# Nanobody design against a SinR family protein

Target, a SinR family protein: MSAYMITYDLNKSGQDYDDVIKAIKDSSIAWCSYWKSSYLIKSNLTANQICDKIKSFLDTNDRLIIVETKKTNYQGWLSEEQWKFIKDNIFN

Starting nanobody (both chains numbered sequentially): DVQLQASGGGSVQAGGSLRLSCVASQNISTMLSIGWYRQVPGSQRERVALIVGDSTYYAGSVEGRFTISRDNAKNSIYLQMNNLKPEDSAVYYCRAVTDRMYWGQGTQVTVSS

Structure prediction before any mutation:
């Protein structure tokens, strides 16, 4: 299984926006979003497969990228609870 | 590349019905999604109805009034538009998604009050 950071800039709102978020979550075994317009996820899927699940809900003016992350070289500024979730569910 | 040919637009009185058709140049069963968007001058295109796999998605403003359907044998999708309102007046575009996004040329729908 791999970990990914997904970040996006969407020109949509309401249900259209929610459909993109649902597609991200449906591509994930575990996920968190402690940042604006970003999800850190764990998935069985490749970046191409994840993108295929999301792109039907994207439009020409939207931007999205999926980047695989290392589980052994990471650092940041988060709460103890947020770090526990990430270490237990994403980077495990 | 995918070519999409939309038709069935026209003028109708409020409360009337229209049925839009879109014919694809390639097998629609292999597409990630296919559906309808609309645009009024000066605004961005907005999603109206979308088929993704076996699921359908509708804009809240059209739910209960519009029905999207497909016929894979004819490489076609349809939008049945009932109880039309003046705010439904727009150019309607069909869209398909594969490895990229494809658009048809659009068909005008005009609803008079």
């Amino acid at each position: 299984m791999s970990a990914y950071m997904i970040t996006y800039d969407l020109n949509k709102s309401g249900q259209d926006y929610d459909d993109v978020i649902k597609a991200i979550k449906d591509s994930s075994i575990a996920w968190c979003s402690y940042w604006k317009s970003s999800y850190l996820i764990k998935s069985n899927l490749t970046a191409n497969q994840i993108c295929d699940k999301i792109k039907s809900f994207l439009d020409t003016n939207d931007r999205l990228i999926i980047v695989e992350t290392k589980k052994t070289n990471y650092q940041g500024w988060l709460s103890e609870e947020q770090w526990k979730f990430i270490k237990d569910n994403i980077f495990n | 590349d995918v070519q999409l040919q939309a038709s069935g637009g026209g003028s109708v009185q409020a409360g009337g019905s229209l049925r839009l058709s879109c014919v694809a140049s390639q097998n629609i069963s292999t597409m990630l999604s296919i559906g309808w968007y609309r645009q009024v001058p000066g605004s961005q295109r907005e999603r109206v109805a979308l088929i993704v796999g076996d699921s359908t998605y509708y804009a809240g403003s059209v739910e209960g009034r519009f029905t999207i359907s497909r016929d894979n044998a004819k490489n076609s999708i349809y939008l049945q538009m009932n109880n039309l309102k003046p705010e439904d007046s727009a150019v309607y575009y069909c869209r398909a998604v594969t490895d990229r996004m494809y658009w048809g040329q659009g068909t005008q729908v005009t609803v008079s009050s």

All structures and binding effects described here, however plausible, were computed and not measured.

## The CDR2 face

Round 1 made V52→Y/Y57→L/V97→G, and the variant underperformed the starting design by a wide margin in silico. Originally, the nanobody's V52 and Y57 in CDR2 both lay against target F57, while V97 in CDR3 met target K55. The variant had no reliable binding pose, and the loss could not be assigned to any one mutation.

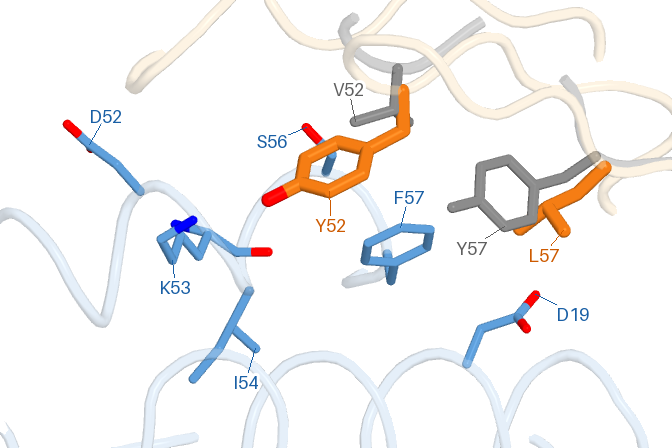
V52→Y and Y57→L laid onto the earlier design's pose near target D19, S56 and F57, with old side chains gray, new ones orange and target residues blue. Throughout, dashed lines are the polar contacts of just the one model drawn; the description keeps to bonds found in a majority of the models.

Round 2 tested V52→L alone, which underperformed the running best, still the starting design, in silico. Leucine touched target S56 and F57 just as valine had, while contacts elsewhere shifted, including those of framework R47. The longer side chain may have nudged the nanobody out of its best fit.

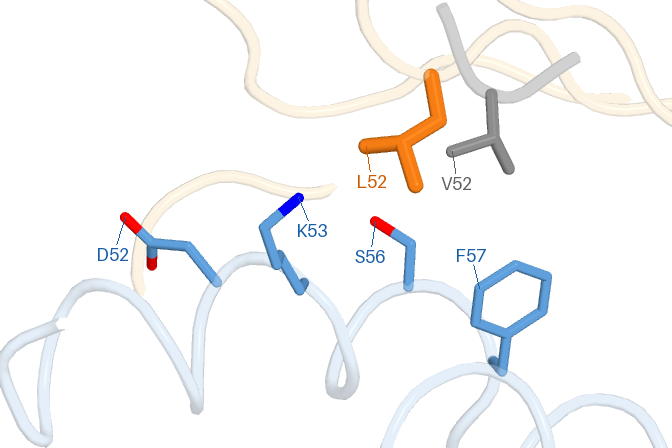
V52→L beside target S56 and F57.

## Contacts from CDR3 and CDR1

In round 3, the CDR3 mutation M101→I fell short of the running best in silico. Both side chains rested against D59 in a target loop. Isoleucine is shorter and branches close to the backbone, so it may have covered this surface less well.

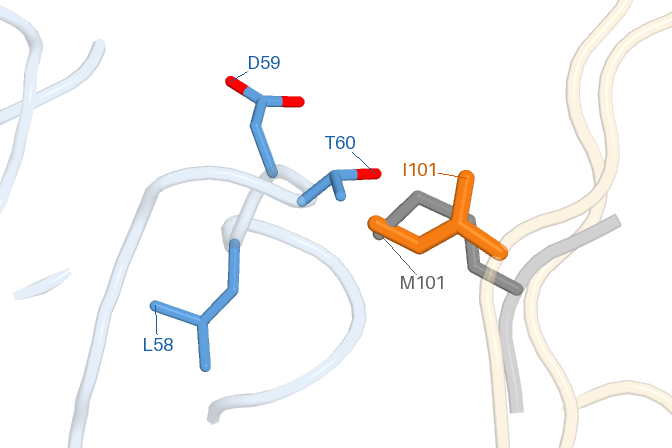
M101→I beside target L58, D59 and T60.

L32→I, in CDR1, was the mutation of round 4, and it underperformed in silico. Isoleucine kept leucine's contacts with target D52 and K55. The nanobody's T98 gained a backbone hydrogen bond to K55, while its R47 fitted less closely against target D16. These small exchanges did not clearly explain the result.

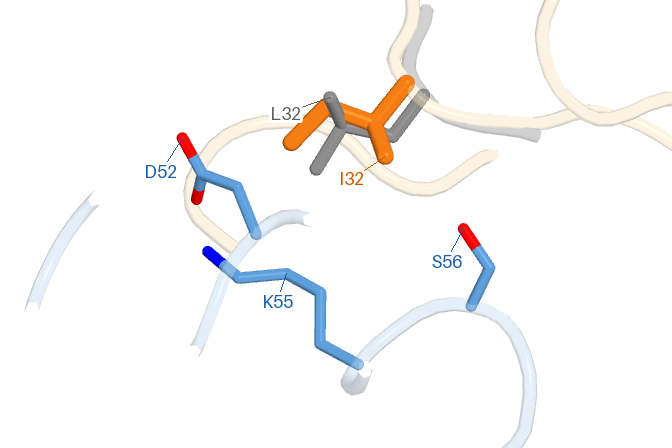
L32→I near target D52, K55 and S56.

## Around the target's D52–F57 stretch

Round 5 combined Y57→G/T98→F/D99→T and heavily underperformed the running best in silico. The nanobody's Y57 had spanned target D19 and F57, whereas T98 and D99 only grazed target K55. No convincing pose emerged. Removing the tyrosine ring was a likely cause, though the CDR3 mutations could have contributed.

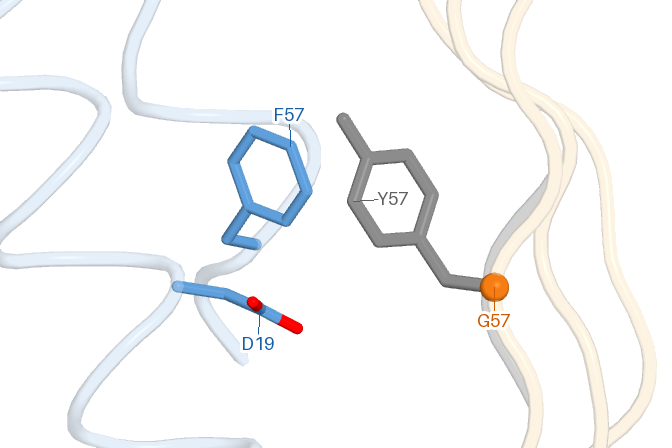
Y57→G laid onto the earlier design's pose, with target D19 and F57.

With L32→V/V52→T/V97→A, round 6 also fell far behind in silico. The original side chains had formed a nonpolar cover over target D52, K55, S56 and F57. Each replacement was smaller or more polar, and together they may have left too little of that cover, since the complex could no longer be modelled with confidence.

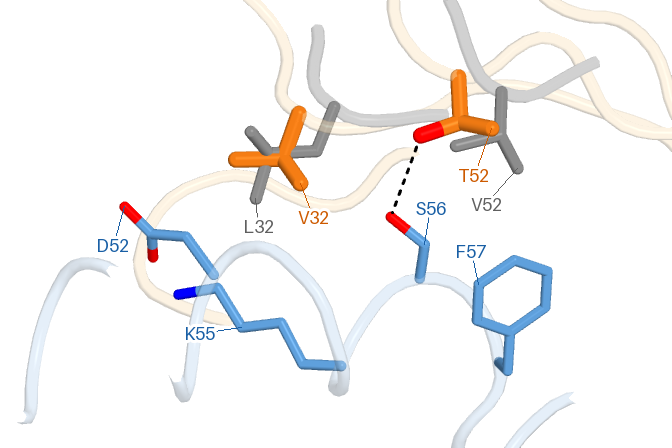
L32→V and V52→T with target D52, K55, S56 and F57.

Round 7 made the single mutation Y57→I, which underperformed severely in silico. The tyrosine's contacts with target D19 and F57 gave way to an uncertain pose. Isoleucine is hydrophobic but lacks a flat ring and a hydroxyl, which suggested that a site between an aromatic and an acidic residue needed more than hydrophobicity.

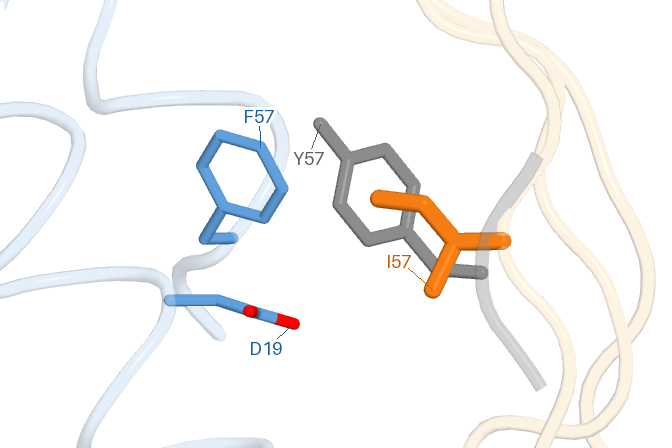
Y57→I next to target D19 and F57.

S33→T followed in round 8 and ranked far below the running best in silico. The CDR1 serine had sat against target S56 and formed a hydrogen bond with it. Threonine keeps the hydroxyl, yet the variant found no dependable pose. There was probably little room for its extra methyl group.

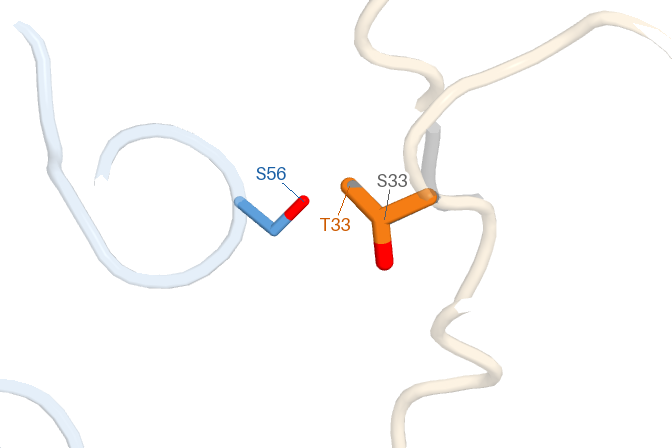
S33→T opposite target S56.

The round 9 variant, L32→F/S33→A/V52→I, underperformed by a large margin in silico. All three original residues had faced the target helix around K55 and S56. The mutations added bulk at two positions and removed a hydrogen-bonding hydroxyl at the other. With no trustworthy pose, their effects could not be separated.

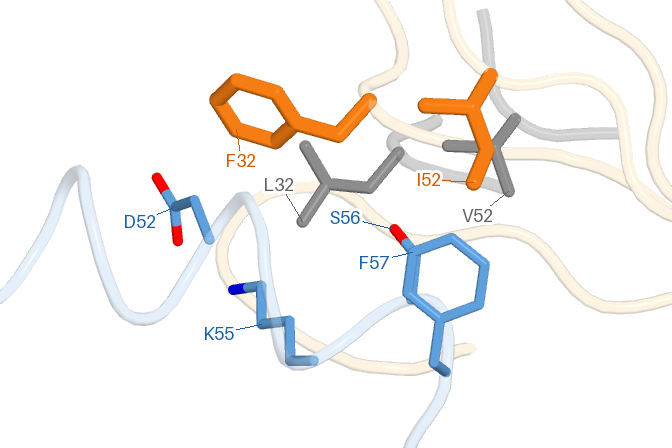
L32→F and V52→I with target D52, K55, S56 and F57.

Round 10 introduced L32→F/L50→D/Y57→F, and this too greatly underperformed in silico. The nanobody's L50 and Y57 had both touched target F57, and the variant's placement was unresolved. Aspartate at position 50 put a negative charge beside a nonpolar ring on an already acidic surface, a plausible problem. The round did not show whether Y57→F alone was tolerable.

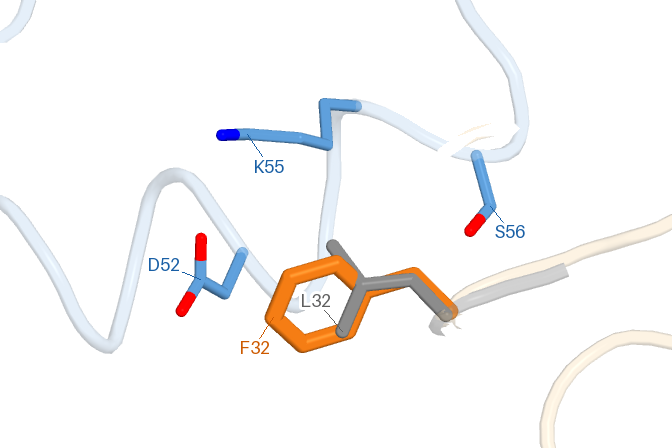
L32→F laid onto the earlier design's pose, near target D52, K55 and S56.

In round 11, L32→T/V97→A/T98→D trailed the running best by a long way in silico. The nanobody's L32 and V97 had both leaned on target K55, and no credible pose remained after the mutations. A lysine offers a long hydrocarbon stem as well as a charge, and the nearby aspartate apparently did not make up for the reduced nonpolar contact.

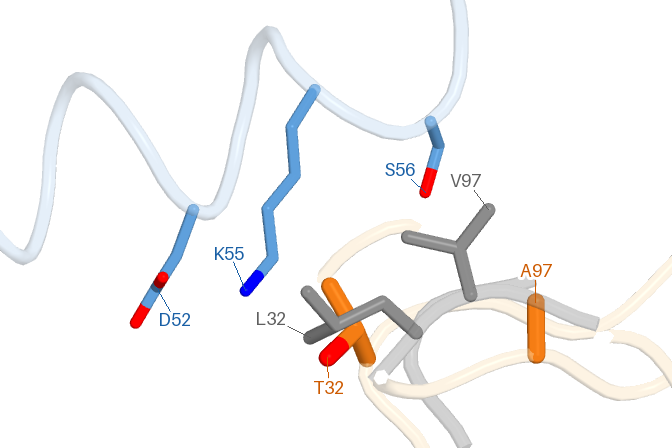
L32→T and V97→A near target D52, K55 and S56.

Round 12 isolated L32→F, which underperformed in silico, though less than either combination containing it. Phenylalanine still met target D52 and K55, and new backbone hydrogen bonds joined it to target S56 and the nanobody's T98 to K55. However, the nanobody's L50 lost contact with target F57. The larger ring may have shifted the interface at the expense of that hydrophobic pairing.

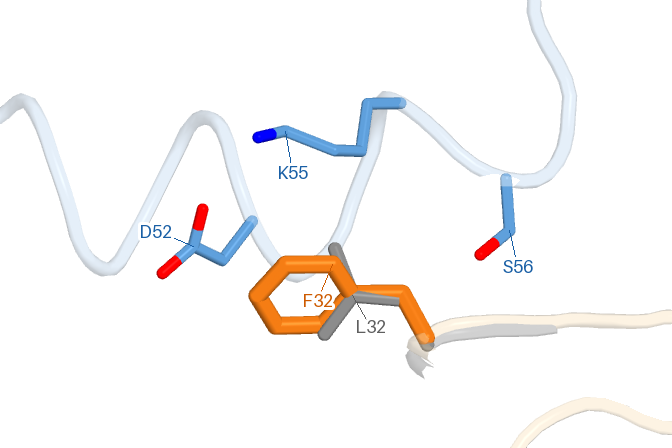
L32→F against target D52, K55 and S56.

## The target's L58–T60 loop

Round 13 made M101→F, which outperformed the starting design in silico and became the running best. Methionine had reached only target D59, whereas phenylalanine lay across L58, D59 and T60. Its broad, rigid ring probably covered the loop better than methionine or isoleucine could, even though the nanobody's R47 loosened against target D16.

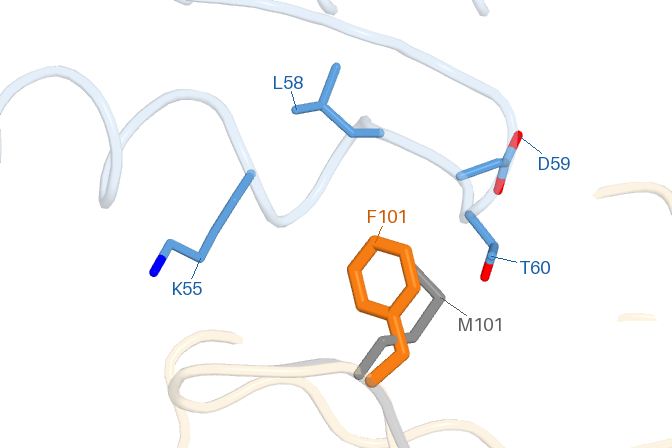
M101→F with target K55, L58, D59 and T60.

## Target S56 and F57

Built on the F101 design, round 14 added S33→G/S55→T/R100→G and outperformed it in silico, so all three mutations were carried into the new running best. The serine's hydrogen bond to target S56 was replaced by a backbone hydrogen bond from G33, and the nanobody's L32 made one as well. Its V97 gained contact with S56 as V52 lost it, and Y57 settled against target D19.

Glycine may have let the CDR1 backbone approach the helix more closely, consistent with threonine's poor showing at that position. Nanobody positions 55 and 100 had no persistent target contact before or after, but they could have affected loop shape or charge. No single mutation could therefore be credited.

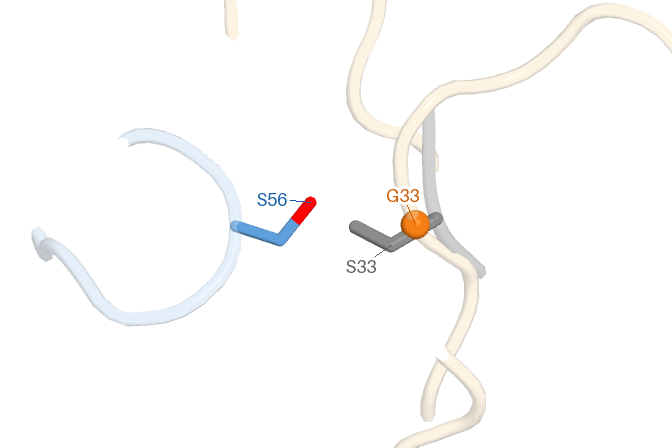
S33→G facing target S56.

L50→F, tested in round 15, sharply underperformed the running best in silico. Leucine had nestled against target F57, but phenylalanine only brushed S56. The nanobody lost the hydrogen bond from G33 to target S56, the salt bridge from R47 to D16 and the contact of Y57 with D19. New contacts, including those with target Q15 and K22, did not compensate. The ring was probably too large for the site and displaced its neighbours.

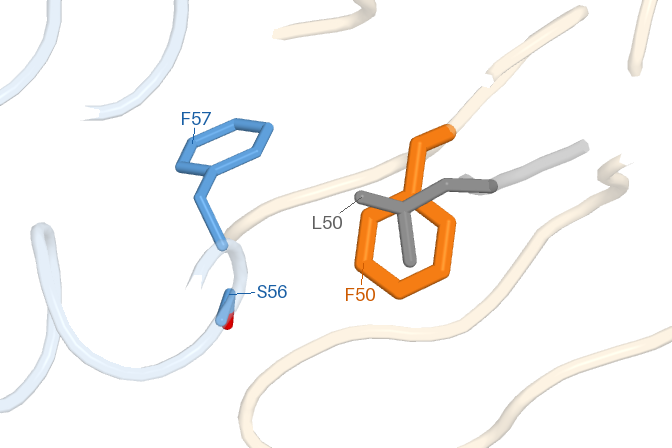
L50→F near target S56 and F57.

## CDR3 along target K55–T60

Round 16 tried D99→S, which performed about level with the running best in silico and was not kept. Aspartate and serine each made only glancing contact with target K55, so the negative charge appeared to contribute little.

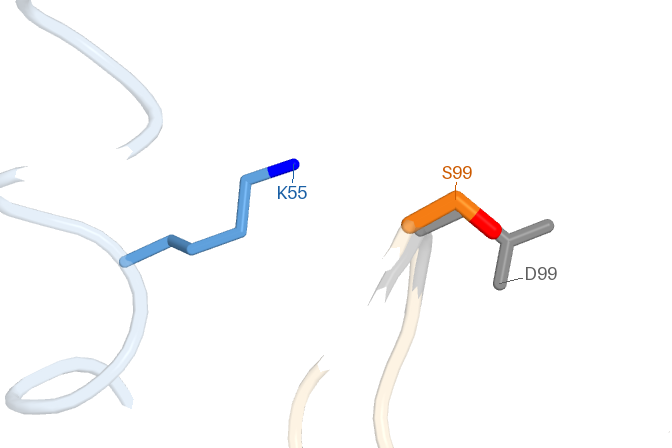
D99→S near target K55.

For round 17 the mutations were L50→V/V97→M/D99→E, and the variant underperformed markedly in silico. The nanobody's L50 had touched target F57 and its V97 had touched K55 and S56, but the variant could not be placed reliably. A gap at position 50 or crowding at 97 seemed likelier than an effect at peripheral position 99, although none was tested separately.

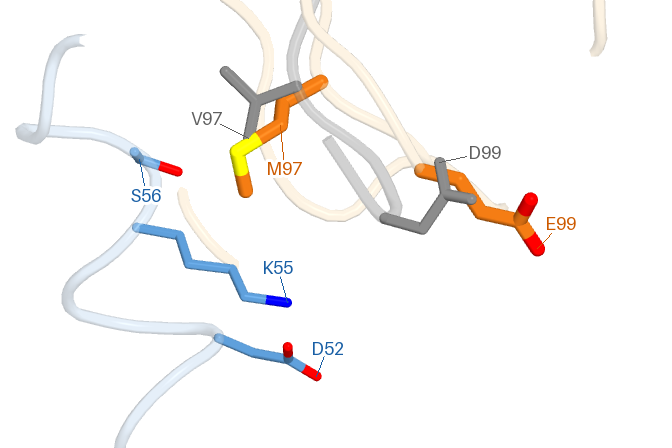
V97→M and D99→E with target D52, K55 and S56.

Round 18 made F101→P, which fell far short of the running best in silico. Phenylalanine had covered target L58, D59 and T60, and with proline there was no well-defined pose. Proline removed the aromatic surface and constrains the backbone, so it may also have distorted CDR3.

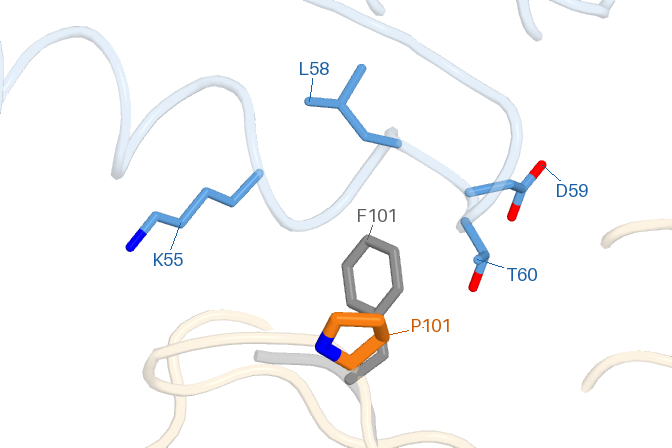
F101→P beside target K55, L58, D59 and T60.

## What the target wants from a binder

The best design overall came from round 14 and carried S33→G/S55→T/R100→G/M101→F. It far outperformed the starting nanobody in silico, with moderate confidence in its predicted interface.

Final nanobody: DVQLQASGGGSVQAGGSLRLSCVASQNISTMLGIGWYRQVPGSQRERVALIVGDTTYYAGSVEGRFTISRDNAKNSIYLQMNNLKPEDSAVYYCRAVTDGFYWGQGTQVTVSS

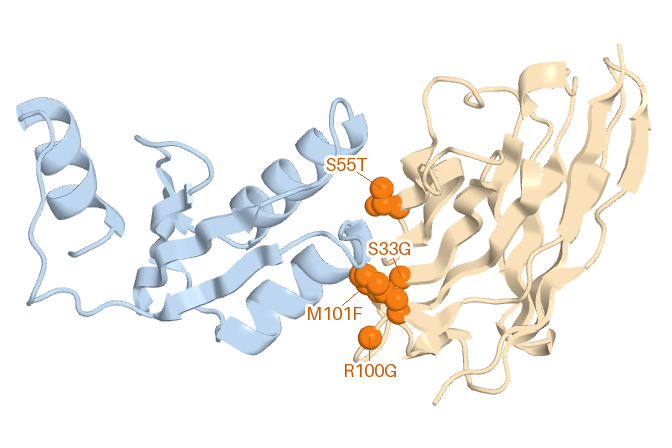
The whole final complex, with the target pale blue, the nanobody pale orange and side chains that differ from the start as orange spheres.

The predictions favored a close fit along the target helix from D52 to F57. The nanobody's L32 and V97 supplied medium-sized nonpolar side chains against target K55, while L50, V52 and aromatic Y57 gathered around target F57. Position 33 appeared to need a very small residue, and the best design used glycine, with backbone hydrogen bonds to target S56. The clearest isolated gain came from phenylalanine at position 101, spread over the target's L58–T60 loop.

Two nanobody arginines matched the acidic parts of the surface. R47 formed salt bridges with target D16 and D19, and R95 paired with D59 while hydrogen bonding to the backbone of S56 and L58. Neither was mutated, so the case for keeping them rested on the modelled contacts.

The predictions argued against extra bulk at nanobody positions 32, 33, 50 and 52, against isoleucine at 32, 57 or 101, and against proline at 101. Position 99 tolerated serine, but every combination that altered several contacting side chains at once fared much worse. The favored binder kept its compact contacts on the helix and placed a broad aromatic side chain over the adjoining loop.